The surface this nanobody covers has two parts: a helical stretch that mixes acidic and hydrophobic side chains, and a neighbouring strand whose backbone is available for hydrogen bonding. It belongs to a transcriptional antiterminator from Gammaproteobacteria. All structures and binding effects described here are predicted by computer, not measured in a laboratory.

Target sequence: MTNNYQPIDCSAHDILLEVATFQRTVEIVFRDEAGQIQAFHDRIRDVFTRAGEEFLLLGRGQLIRLDHLILVDGKPVTQGGKVSA

Starting nanobody: EVQLVESGGGLVQPGGSLTLSCAASGFTFSSNSMAWYRQAPGKKRELVAGITRRGRTDYMDSVKGRFTISRDNAKNSVYLQMNSLRAEDTAVYYCATYLFVGIGGGGDYRLYQLWGQGTLVTVSS

Backbone model:
Amino acid sequence: MTNNYQPIDCSAHDILLEVATFQRTVEIVFRDEAGQIQAFHDRIRDVFTRAGEEFLLLGRGQLIRLDHLILVDGKPVTQGGKVSA
Amino acid sequence: EVQLVESGGGLVQPGGSLTLSCAASGFTFSSNSMAWYRQAPGKKRELVAGITRRGRTDYMDSVKGRFTISRDNAKNSVYLQMNSLRAEDTAVYYCATYLFVGIGGGGDYRLYQLWGQGTLVTVSS
């Protein structure tokens, strides 16, 4: 069975870049590995890919796969399965 | 080549004014949020002002009402108008942004913070 990460939409990437550029502490809502909804107020420390998956590293050291994000700074994070043409 | 180049720093007296400029190249400027930071001797670098791709601005408390950030997407430039300057505004001022930069092939990327080399502002009598 192939592990199929679902990339987030480009507008969600724009939100992450803005928050990082201004070094703001914002609300980040996500689904943890147990399936429960968590909310932290934190800054973005890094955003990167690893093995084809996208991750957010919070200032506290929490690592979140981007397809588990729900809200960043009150804005929904949507998954966009964009097909390469 | 991706770069930011600041200019406009100098020596001014308290109460004076300066306009800083930052010219961007090598990336799509109109799609990026831009920021000015400063670092005084012996202090850590701090955010001064930011402007979003759509023009929304934010300022640190100590500069509100004195500094104005603006952008000109046609000239790929961001500006910081500094009025009513004080001795505590003395610092090296940096233009900055974050980019996603590609690593390898196949769409891998990492967050990358791009800085200019800085321009010195000295406020002294």
């Amino acid at each position: 069975m192939t592990n199929n990460y679902q990339p987030i939409d480009c507008s969600a990437h724009d939100i992450l870049l803005e928050v990082a550029t201004f070094q703001r502490t914002v609300e980040i809502v996500f689904r943890d590995e147990a399936g429960q909804i968590q909310a932290f107020h934190d800054r973005i420390r890094d955003v990167f890919t690893r093995a084809g998956e996208e991750f957010l590293l919070l200032g506290r050291g929490q690592l979140i796969r981007l397809d588990h994000l729900i809200l960043v700074d009150g804005k929904p994070v949507t998954q966009g399965g964009k097909v390469s043409a | 080549e991706v770069q930011l180049v600041e200019s406009g720093g100098g020596l001014v007296q308290p109460g004076g004014s300066l306009t800083l400029s930052c010219a961007a190249s090598g990336f799509t400027f109109s799609s990026n949020s831009m920021a000015w930071y400063r670092q005084a001797p012996g202090k850590k670098r701090e955010l001064v002002a930011g402007i979003t791709r759509r023009g929304r601005t934010d300022y640190m408390d100590s500069v509100k009402g004195r500094f104005t950030i603006s952008r000109d997407n046609a000239k790929n430039s961001v500006y910081l108008q500094m009025n009513s300057l004080r001795a505590e505004d003395t610092a090296v001022y940096y233009c900055a942004t974050y980019l996603f930069v590609g690593i390898g092939g196949g769409g891998d990327y990492r967050l990358y913070q791009l800085w200019g080399q800085g321009t010195l502002v000295t406020v002294s009598s």

Numbering runs sequentially along each chain, not by an antibody scheme. At the start, the binder's CDR1 and CDR2 loops face the target's helix, while CDR3 reaches both helix and strand.

The first round makes two substitutions in the binder, Arg56Gln and Thr97Asp. Arg56 in CDR2 lies near the like-charged target Arg24, and Thr97 in CDR3 grazes target Thr21. Predicted binding is far weaker. No reliable pose emerges, so contacts cannot explain the loss, and the starting design stays.

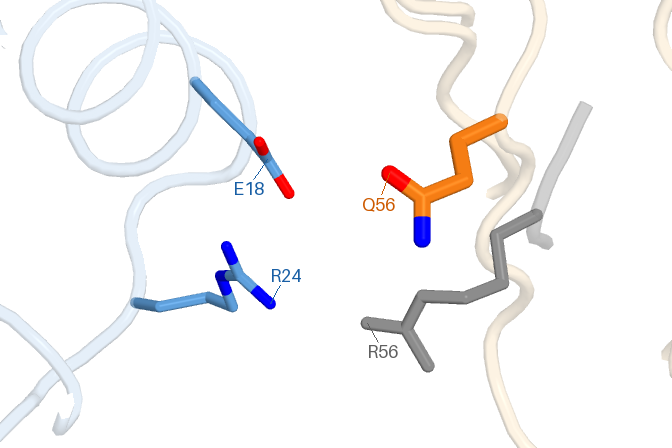
Arg56Gln near target Glu18 and Arg24, with the old side chain gray, the new one orange and target residues blue. The close-ups each come from a single predicted structure, whose polar contacts are dashed; the description keeps to bonds found in a majority of the models.

Next come Asp58Ile and Phe100Asn. Asp58 in CDR2 brushes target Arg24, while Phe100 in CDR3 rests against target His13, Leu17 and Val47. The predicted effect is negative. Ile58 reaches target Phe22, but Asn100 only skims Leu17. A small polar amide probably cannot replace a ring spanning helix and strand.

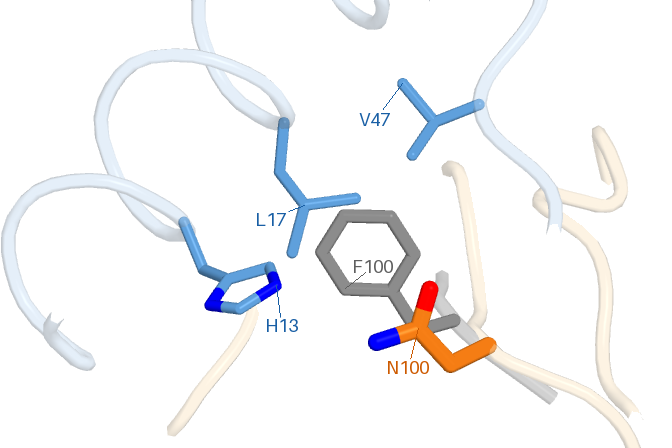
Phe100Asn with target His13, Leu17 and Val47.

Round three pairs Ser33Asp in CDR1 with Thr52Val in CDR2. Ser33 touches target Thr21 and Phe22, and Thr52 touches target Glu18 and Phe22. The pair is predicted to be neutral and is not kept. Val52 preserves the packing. Asp33 hydrogen-bonds to the backbone of Glu18, a gain perhaps cancelled by repulsion between the two acids.

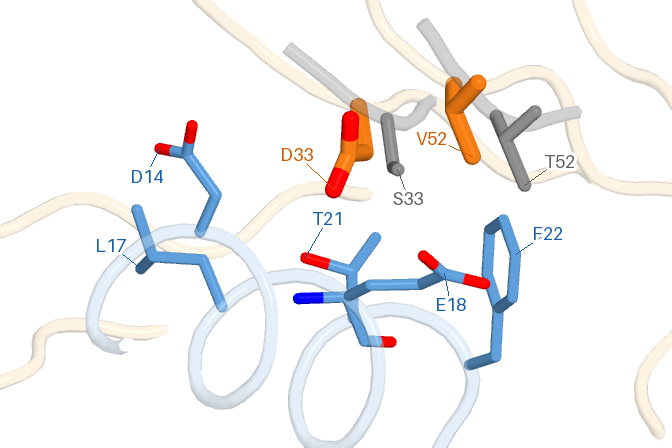
Ser33Asp and Thr52Val with target Glu18, Thr21 and Phe22.

Gly50Ser and Leu111Phe follow. Gly50 in CDR2 scarcely meets target Phe22, whereas Leu111 in CDR3 lies against target Asp46 and Val47, pairing backbones with the latter. Predicted affinity falls sharply, and the complex cannot be modelled with confidence. Both residues grow, so crowding at either site is plausible.

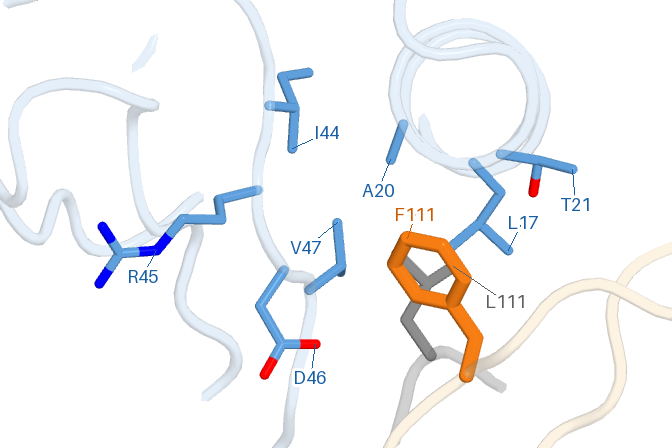
Leu111Phe with target Leu17, Ala20, Asp46 and Val47.

In round five, Thr52Leu changes the residue beside target Glu18 and Phe22, and Ala96Leu changes one that grazes target Thr21. Predicted binding is essentially unchanged, and neither is adopted. Leu52 keeps the same neighbours, although binder Ser33 and Leu47 lose touch with Phe22. Position 52 apparently does not need a hydroxyl.

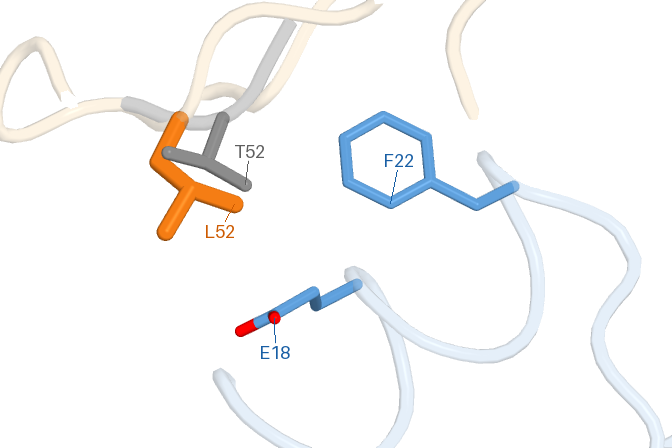
Thr52Leu with target Glu18 and Phe22.

Round six combines Ser33Tyr, beside target Thr21 and Phe22, with Tyr109Phe in CDR3. Tyr109 hydrogen-bonds to target His13 and Glu54, leans on Val47, and pairs backbones with Thr49. The predicted effect is strongly negative, with no dependable pose. The missing hydroxyl at 109 or the new bulk at 33 could be responsible.

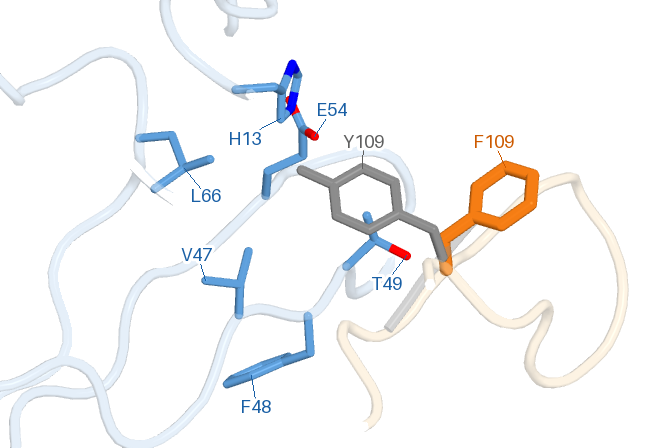
Tyr109Phe with target His13, Val47, Thr49 and Glu54.

Asp58Tyr and Arg110Asn come next. Asp58 sits at the edge of target Arg24, while Arg110 in CDR3 forms a salt bridge with target Asp46 and lies against Phe48. The pair is predicted to impair binding. Tyr58 gains a hydrogen bond to target Glu18 and contact with Phe22, but Asn110 hardly reaches the strand. Losing arginine's charge and length likely outweighs those gains.

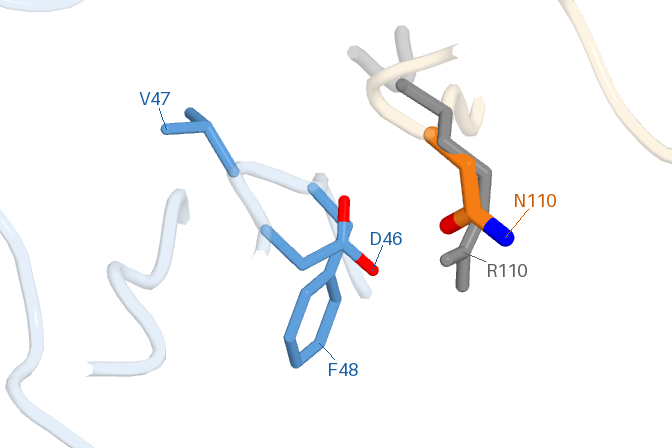
Arg110Asn with target Asp46, Val47 and Phe48.

Round eight tries Ala35Lys, at a CDR1 position brushing target Thr21, and Tyr109Ser, at the ring lying on target Val47, Thr49 and Glu54. This is predicted to be highly deleterious, and no trustworthy pose results. Serine may leave the strand uncovered, or lysine may not fit in alanine's space.

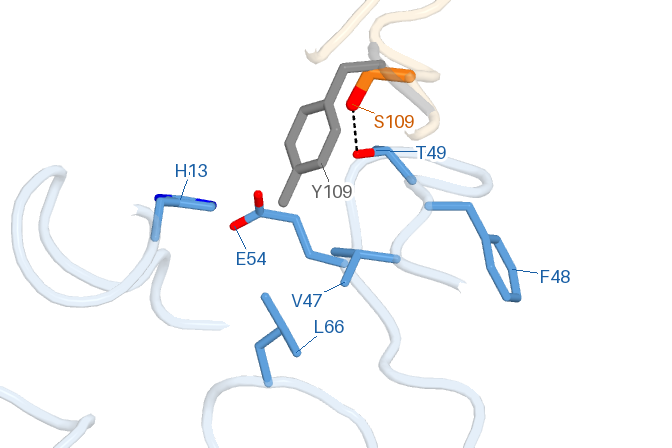
Tyr109Ser with target His13, Val47, Thr49 and Glu54.

Asp58Trp then accompanies Asp108Thr. Asp58 has only its glancing contact with target Arg24, while Asp108 in CDR3 hydrogen-bonds to target Thr49. Predicted affinity falls, so the starting nanobody remains the best design so far. Trp58 finds no lasting partner, and Thr108 loses the hydrogen bond, suggesting that a carboxylate is better placed to accept it.

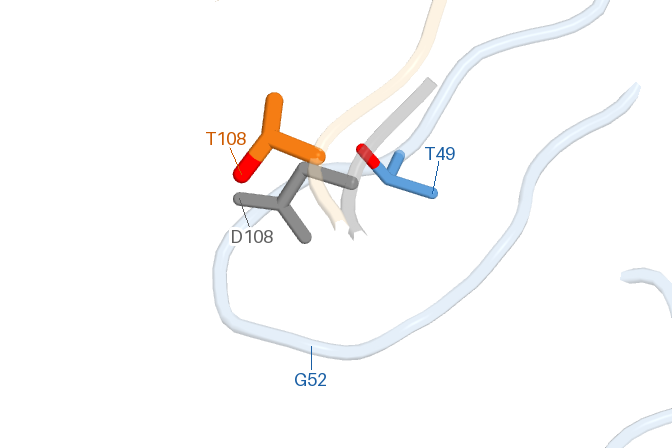
Asp108Thr with target Thr49 and Gly52.

Round ten introduces Asn32Arg and Tyr109Trp. Asn32 in CDR1 has no stable target contact, while Tyr109 bonds to target His13 and Glu54. Predicted binding is stronger, and this becomes the best design so far. Arg32 forms a salt bridge with target Asp14. Trp109 gives up the His13 and Glu54 hydrogen bonds but keeps its backbone bonds to target Thr49 and extends onto Phe48. The added charge pair, the broader ring or both may account for the gain.

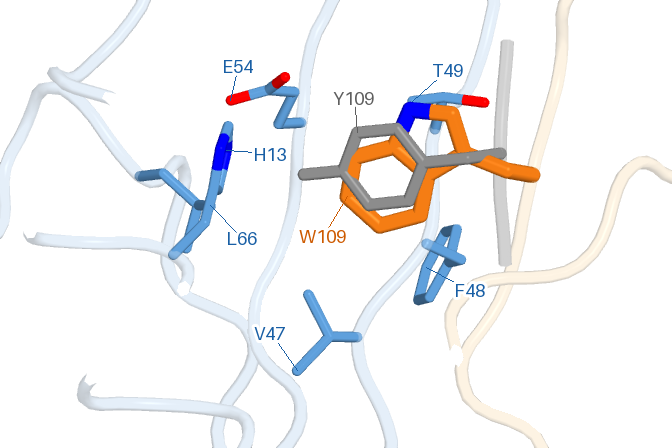
Tyr109Trp with target His13, Val47, Phe48, Thr49 and Glu54.

On that design come Arg53His and Tyr98Leu. Arg53 in CDR2 pairs with target Asp14. Tyr98 in CDR3 covers target Ala20 and Thr21, and its backbone hydrogen-bonds to Thr21. Predicted affinity falls steeply. His53 leaves the target, and Leu98 retains the packing without the backbone bond. Either loss could matter.

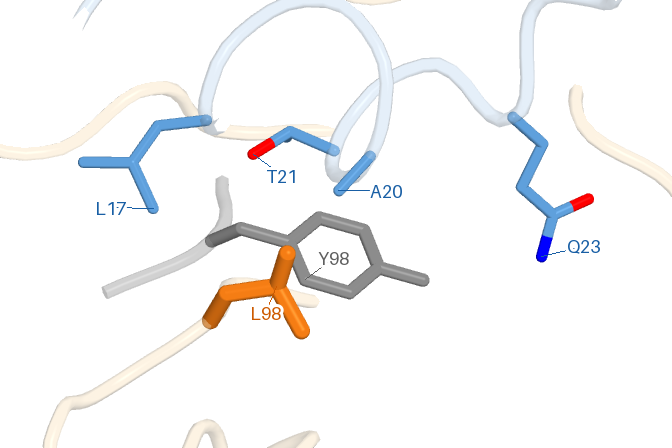
Tyr98Leu with target Ala20 and Thr21.

Round twelve tests Met34Ser in CDR1 and Gly106Arg in CDR3. Met34 lightly touches target Thr21 and Phe22, and Gly106 has no consistent partner. The pair is predicted to impair binding severely. Contacts at these positions hardly change, but the binder loses Arg32's salt bridge, Ser33's contact with Phe22 and Tyr98's backbone bond. Residue 34 usually points into a nanobody's core, so shrinking it may unsettle the loops.

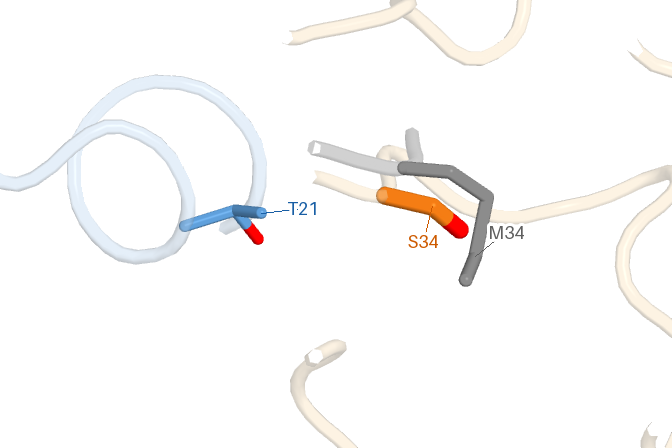
Met34Ser with target Thr21.

Ile103Thr and Tyr112Lys alter CDR3 residues that make no sustained contact with the target. The predicted effect is positive, and both join the best design so far. Neither new residue engages the target steadily, so the contacts leave this gain unexplained.

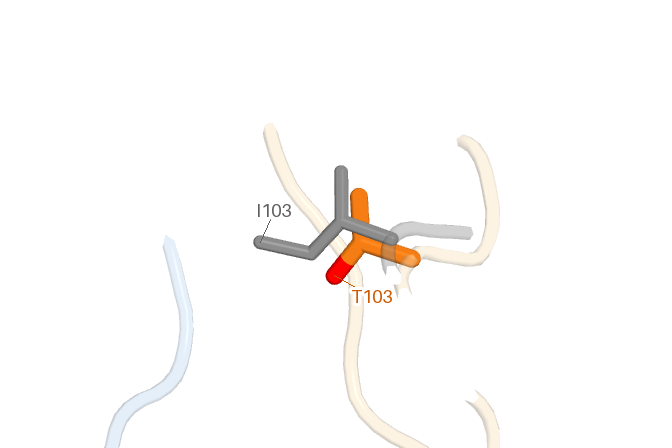
Ile103Thr, with no target residue close enough to draw.

Round fourteen brings Ser33Pro and Arg53Lys. Ser33 now sits against target Glu18 and Phe22, and Arg53 pairs with target Asp14. Predicted binding is weaker. Lys53 keeps its salt bridge and Pro33 adds contact with target Leu17 and Thr21, but binder Arg32 loses its bridge to Asp14, and binder Leu111 slips off target Asp46.

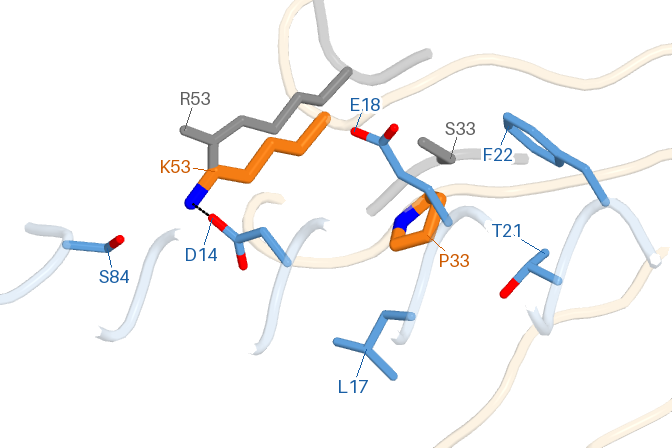
Ser33Pro and Arg53Lys with target Asp14, Leu17, Glu18, Thr21 and Phe22.

Ser33Pro is tried again at the site beside target Glu18 and Phe22, now with Arg54Ser at a CDR2 position lacking a steady partner. This too is predicted to be deleterious. The same contacts appear and disappear, which points to proline: its constrained backbone may shift the adjacent Arg32 away from target Asp14.

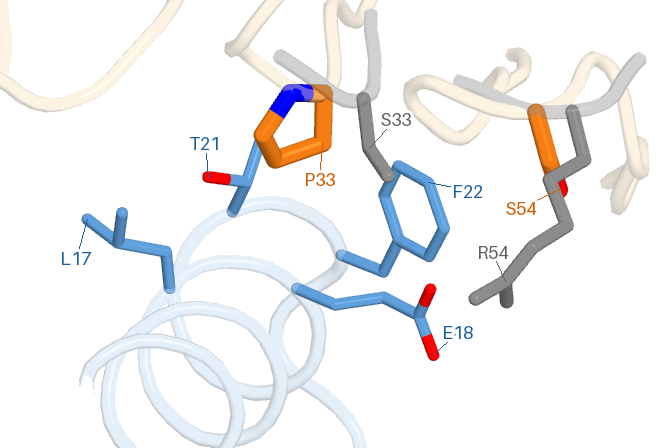
Ser33Pro and Arg54Ser with target Leu17, Glu18, Thr21 and Phe22.

Round sixteen makes Tyr98Lys and Leu111Met. Tyr98 lies over target Ala20 and Thr21, and Leu111 meets target Ala20, Asp46 and Val47. Predicted affinity rises, and both substitutions are carried forward. Lys98 preserves the packing and the backbone bond to Thr21, while Met111 additionally reaches target Leu17. Flexible methionine may fit well between helix and strand, though its share of the gain cannot be separated from lysine's.

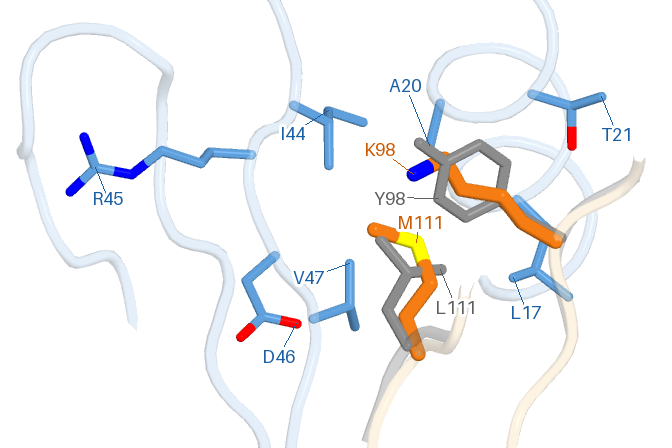
Leu111Met and Tyr98Lys with target Leu17, Ala20, Thr21, Asp46 and Val47.

Ile51Leu and Lys98Leu follow. Ile51 in CDR2 skims target Phe22, and Lys98 rests on target Ala20 and Thr21. Predicted binding is much weaker. Leu51 remains marginal, and Leu98 again lacks the backbone bond to Thr21. Since tyrosine and lysine both support that bond, leucine's shape may displace the local backbone, although it is never tested alone.

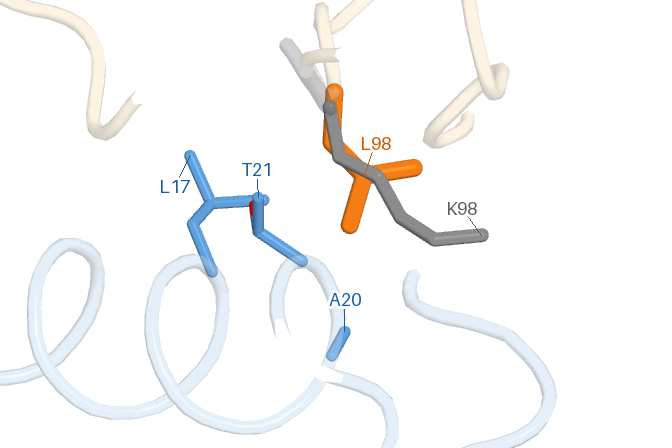
Lys98Leu with target Leu17, Ala20 and Thr21.

The best design overall comes from round sixteen and carries Asn32Arg, Tyr98Lys, Ile103Thr, Tyr109Trp, Leu111Met and Tyr112Lys. Its predicted binding is far stronger than the starting nanobody's, and its interface is modelled with confidence.

Final sequence: EVQLVESGGGLVQPGGSLTLSCAASGFTFSSRSMAWYRQAPGKKRELVAGITRRGRTDYMDSVKGRFTISRDNAKNSVYLQMNSLRAEDTAVYYCATKLFVGTGGGGDWRMKQLWGQGTLVTVSS

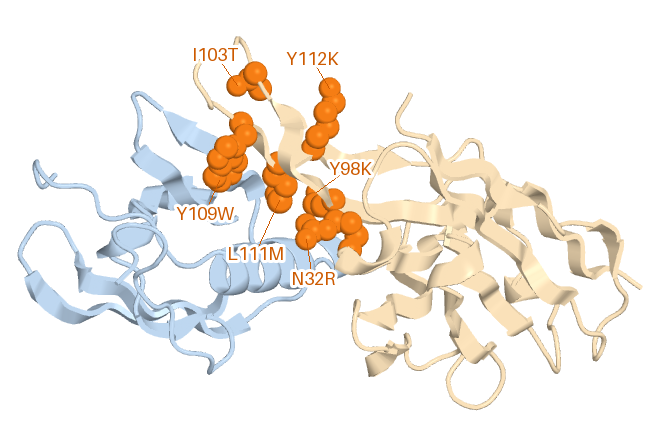
The whole final complex, with the target pale blue, the binder pale orange and side chains that differ from the start as orange spheres.

Along the target's strand, the predictions favor a CDR3 whose positions 109 and 111 pair backbones with target Thr49 and Val47. The preferred side chains are aspartate at 108 for target Thr49, a large aromatic such as tryptophan at 109, arginine at 110 for target Asp46 and Phe48, and a flexible hydrophobe such as methionine at 111. Binder Phe100 links this patch to target His13 and Leu17.

Along the helix, the predictions favor positive charge opposite the acids: in the final model, binder Arg32 pairs with target Asp14 and binder Arg56 with target Glu18. They also favor lysine or tyrosine at 98, with its backbone bond to target Thr21 intact, and a small residue at 33, while 52 tolerates valine or leucine. Bearing in mind that every substitution is tested with a partner, the binder changes to avoid are proline at 33, leucine at 98, added bulk at 35 or a ring at 33 or 111, and small polar replacements at 34, 100, 109 or 110.